# Mutating a nanobody against a DUF6508 protein

Our target was a DUF6508 domain-containing protein from Bacillales.

Target sequence: MEFRKALTETRFLIVFNWLDWLNEHEIYKDTGKDIITPIRNADMDTLRKLMTSYIRGDRFNEGLFIAVMKNGTVEAILKRVKELQG

Starting nanobody, numbered sequentially along the chain: QVQLVESGGGLVQTGGSLRLSCAASGRTSSIRGMGWFRQAPGKEREFVSSINWLFHVIFYANSVKGRFTISRDNAKNTVYLQMNSLKAEDTAVYYCAAVEGGGILNGRPEAASYWGQGTQVTVSS

Every structure and outcome here came from computational prediction, and none was checked by experiment.

## I104S

When I104S was introduced into CDR3 of the starting nanobody, our first parent, predicted binding declined sharply. The isoleucine had rested against target N61 and L64, with its backbone hydrogen-bonded to N61. The serine mutant could not be placed reliably, suggesting that the greasy side chain helped seat the loop.

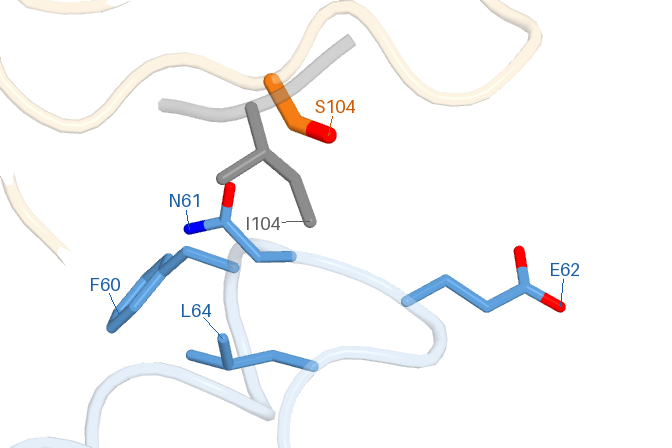
I104S, with the old side chain in gray, the new one in orange, and target F60, N61, E62 and L64 in blue. Each close-up shows one of several predicted models, with close polar atoms joined by dashes; the discussion ignores those that don't recur across predictions.

## N106L

Under N106L, also in CDR3, the modelled interface became weaker. Asparagine had hydrogen-bonded to the backbone of target E62, something a leucine side chain cannot do. Leucine met target A67 instead, the nanobody shifted, and its F59 left target G63, apparently a poor exchange.

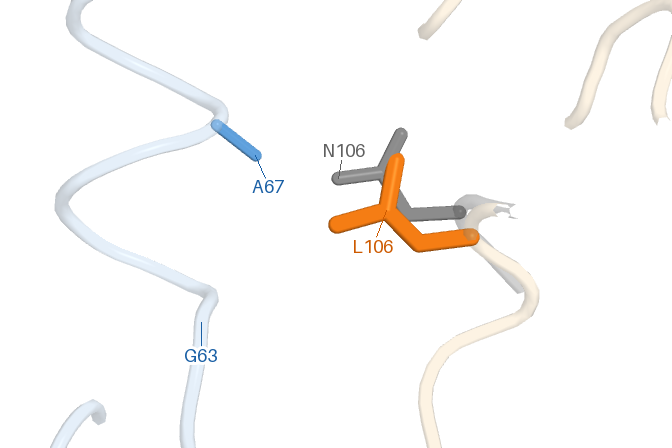
N106L near target G63 and A67, with the old binder laid onto the new pose.

## F59L

Put simply, F59L in CDR2 was predicted to make the nanobody stick less tightly. The ring had covered target G63 and A67, whereas leucine touched A67 and N71. Some contacts formed elsewhere, but binder V57 lost target L64, and binder G102 lost its bond to target N61. A flat ring may better suit a surface of such small residues.

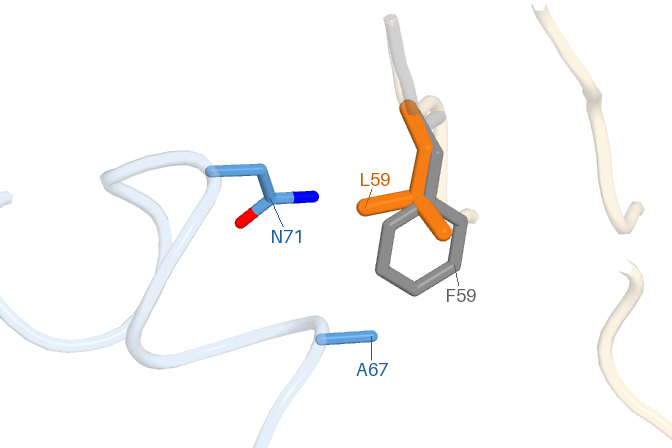
F59L beside target A67 and N71, with the old binder superimposed on the new pose.

## R32S

When R32S went into the parent's CDR1, predicted binding held steady. Arginine had hydrogen-bonded to target N23, and serine made no lasting contact, so that bond seemed dispensable. The parent stayed as it was.

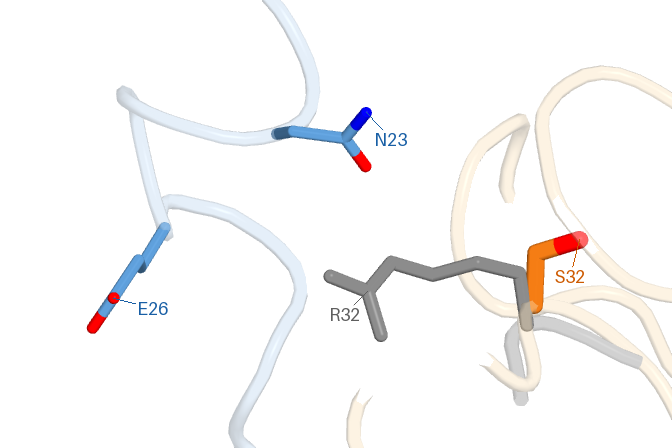
R32S with target N23 and E26.

## R32K

Under R32K, the computed interface became neither stronger nor weaker. Lysine kept the positive charge but only grazed target N23. As with serine, losing the hydrogen bond cost little, and arginine stayed in the parent.

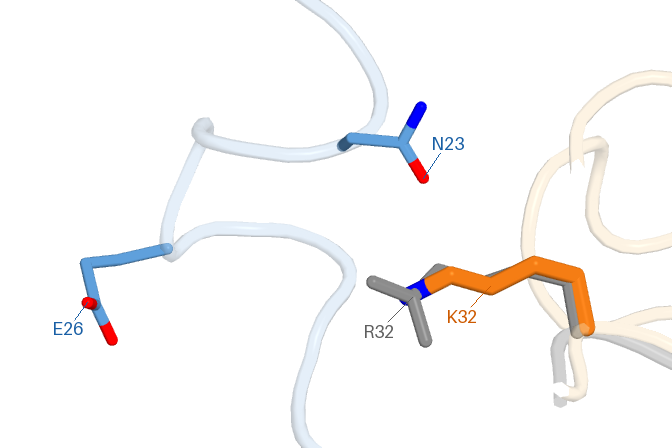
R32K with target N23 and E26.

## F55V

F55V, in CDR2, was predicted to make the nanobody stick far less tightly. Phenylalanine had nestled among target W18, L22, Y54 and L64, and the mutant had no dependable binding position. Valine is hydrophobic too, but was probably too small to fill that pocket.

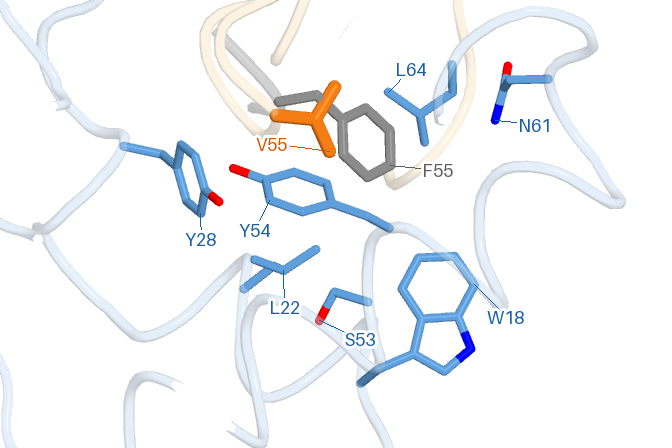
F55V among target residues including W18, L22, Y54 and L64.

## H56G

When H56G was introduced next door, predicted binding improved, and this mutant became the parent. Histidine had leaned on target Y28 and I35, while glycine only brushed these and N71. Binder F59 also lost target G63, and binder I104 lost target L64. Those losses did not explain the gain; perhaps glycine relieved crowding or let the loop turn more easily.

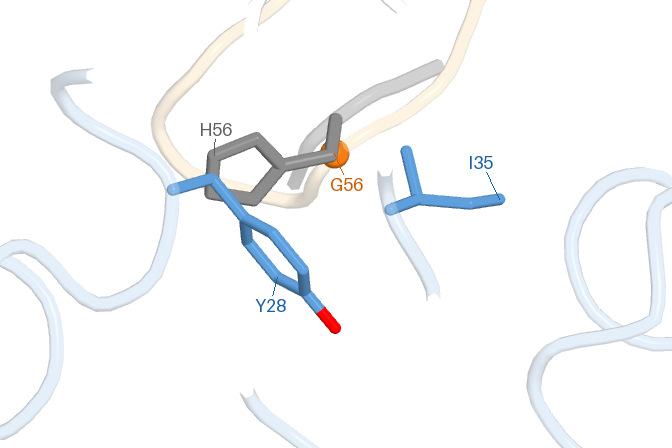
H56G beside target Y28 and I35.

## I51Y

Under I51Y, in CDR2, the modelled interface became stronger, and the mutation was carried forward with H56G. Isoleucine had made no consistent contact, but tyrosine hydrogen-bonded to the backbone of target G32, presumably thanks to its reach and hydroxyl group. Elsewhere, binder R32 bonded to the backbone of target N23, the binder's G56 backbone bonded to target N71, and binder V57 gained contact with target A67.

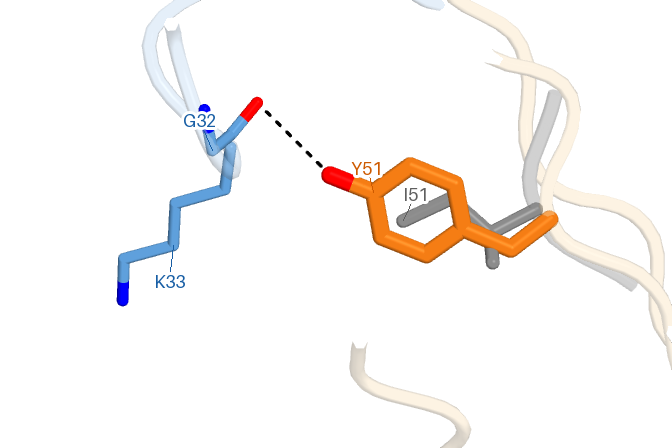
I51Y beside target G32 and K33.

## G101S

Put simply, G101S in CDR3 was predicted to leave the nanobody sticking much as before, and it was not kept. Glycine had skimmed target L19 and N23. Serine hydrogen-bonded to N23, but binder R32 lost its bond to that residue's backbone, so the changes may have cancelled.

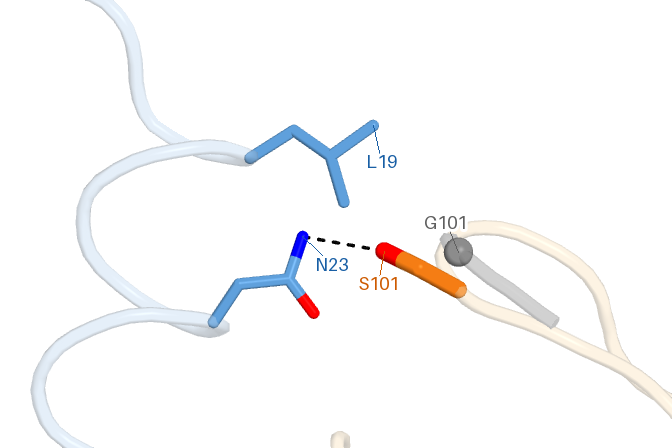
G101S with target L19 and N23.

## V57I

When V57I entered the parent's CDR2, predicted binding fell steeply. Valine had fitted against target L64 and A67, and with isoleucine no trustworthy complex emerged. The difference was a single carbon, which suggested very little spare room.

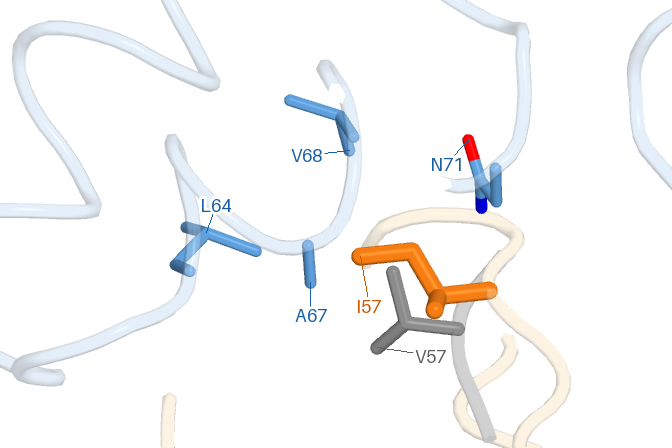
V57I facing target L64, A67, V68 and N71.

## W53Y

Under W53Y, also in CDR2, the computed interface became much weaker. Tryptophan had only lightly touched target Y28 and K29, and the new residue bonded to Y28 through its own backbone. But the nanobody moved, and despite some new packing, its R32 lost a salt bridge to target E26 and a bond to target N23. Tryptophan may have supported the loop's shape.

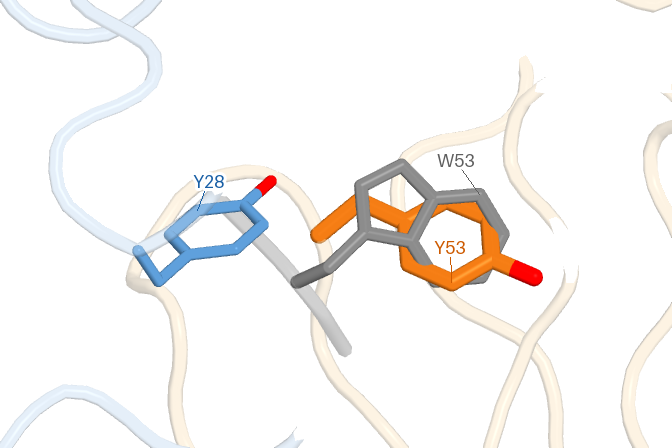
W53Y beside target Y28.

## I104T

I104T was predicted to loosen the nanobody's grip greatly. Threonine kept the backbone bond and packing with target N61 but lost target L64. Farther away, the nanobody's polar links to target E26, K29 and G32 disappeared. As with serine, a smaller, more polar side chain seemed unable to anchor CDR3.

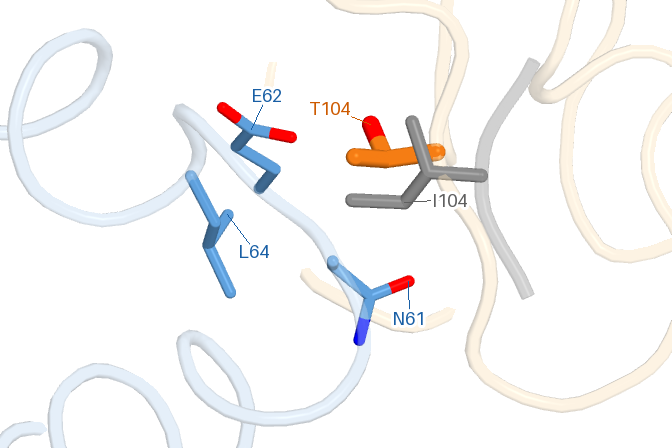
I104T with target N61, E62 and L64.

## V57M

When V57M was introduced, expected binding dropped sharply. Where valine had sat against target L64 and A67, methionine left the complex without a reliable arrangement. Both a branched and a flexible replacement had now fared badly, pointing to size as the likely problem.

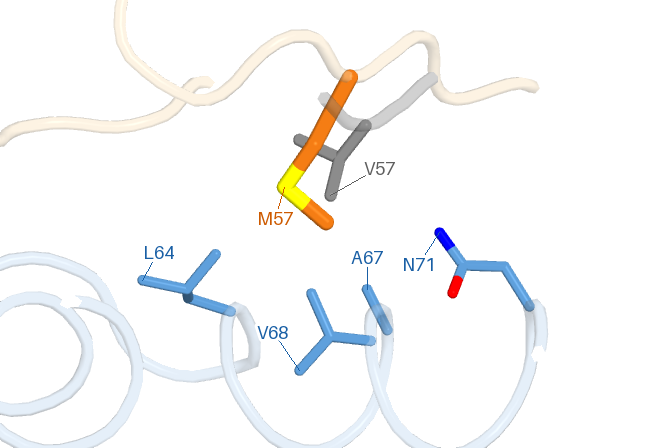
V57M facing target L64, A67, V68 and N71.

## Y51L

Under Y51L, the modelled interface weakened. Leucine gave up the bond to the backbone of target G32 and found no stable partner, while binder R32 lost its bond to the backbone of target N23. Like the original isoleucine, leucine lacked the hydroxyl that appeared to matter here.

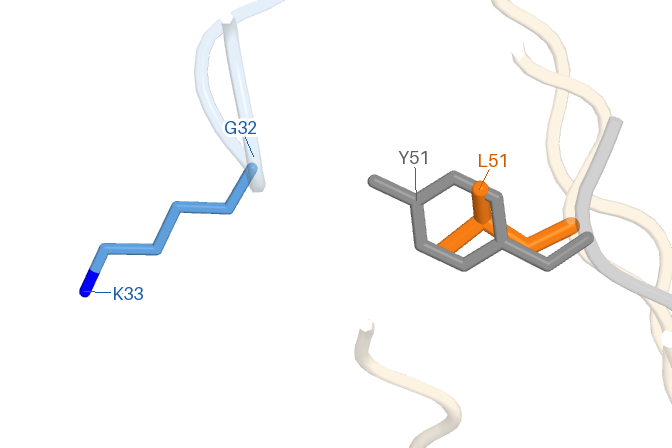
Y51L beside target G32 and K33.

## I104F

Put simply, I104F made the nanobody stick far less tightly in the prediction. Phenylalanine still lay against target N61 and L64, but the backbone bond to N61 was gone, and binder V57 lost target A67. Hydrophobicity alone was evidently not enough; the ring may have pushed the backbone out of place.

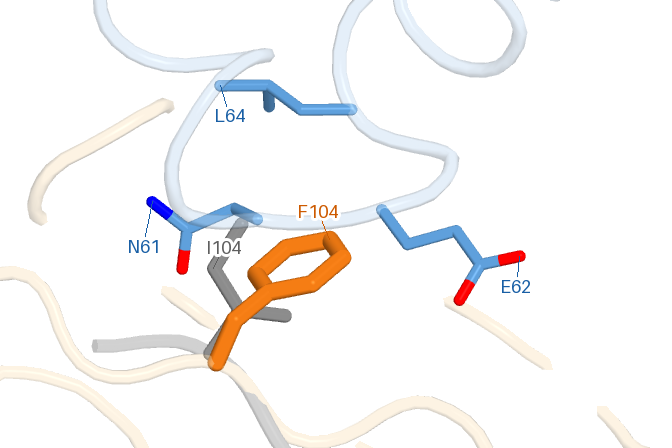
I104F with target N61, E62 and L64.

## L54F

When L54F went into CDR2, predicted binding declined markedly. Leucine had contacted target L22 and N23, and phenylalanine added L19. However, the nanobody repositioned, breaking the links from its R32 to target E26 and the N23 backbone, and from its G56 to target N71. The extra bulk probably disturbed the wider fit.

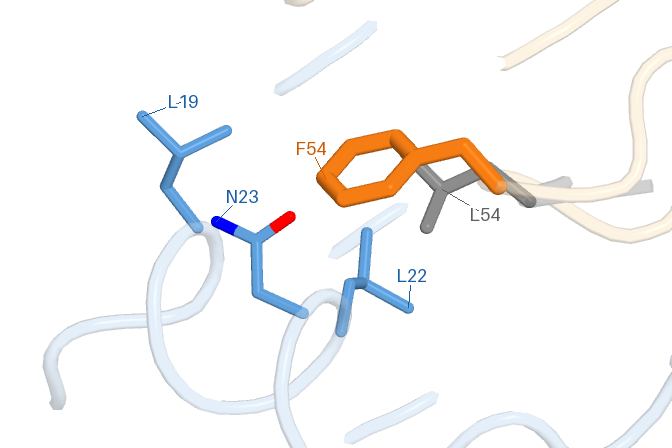
L54F against target L19, L22 and N23.

## G103R

Under G103R, in CDR3, the computed interface became stronger, and the mutation was kept. Arginine, like glycine, made only glancing contact with target N61, although binder F59 regained target G63. The local contacts did not account for the gain, which may have come through loop shape.

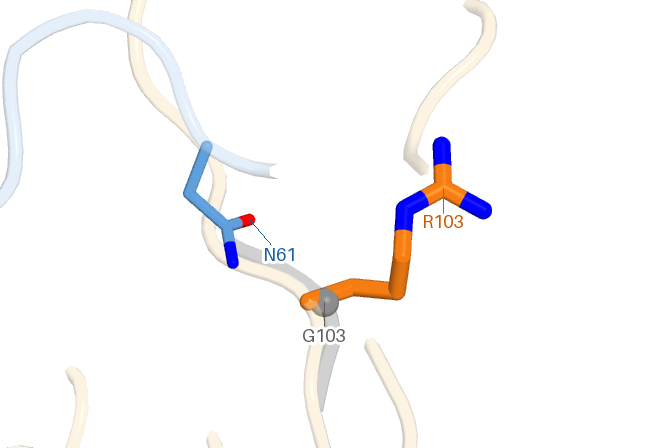
G103R beside target N61.

## H56G+I51Y+G103R

The best design overall combined H56G+I51Y+G103R. It had a confidently modelled interface and was predicted to bind far better than the starting nanobody.

Final sequence: QVQLVESGGGLVQTGGSLRLSCAASGRTSSIRGMGWFRQAPGKEREFVSSYNWLFGVIFYANSVKGRFTISRDNAKNTVYLQMNSLKAEDTAVYYCAAVEGGRILNGRPEAASYWGQGTQVTVSS

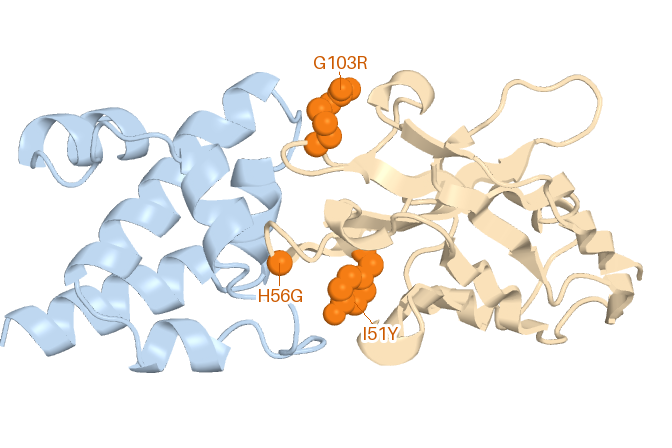
The whole final complex, with the target in pale blue, the binder in pale orange, and side chains that differ from the start as orange spheres.

So what did this target want? The predictions favored a closely fitted hydrophobic core on the binder: a large aromatic at 55 for the pocket around target W18 and Y54, a compact valine at 57 against target L64 and A67, and isoleucine at 104, which combined packing on target L64 with a backbone bond to target N61. Around that core, they preferred the binder's W53, L54 and F59 to the replacements tried.

They also favored polar side chains that reached the target's backbone, namely binder Y51 and N106, along with glycine at 56 and arginine at 103, whose benefits seemed indirect. Binder positions 32 and 101 tolerated the changes tried. What the predictions advised against was shrinking the anchors at 55 and 104, or adding bulk at 54, 57 or 104, even when the larger residue offered a new contact.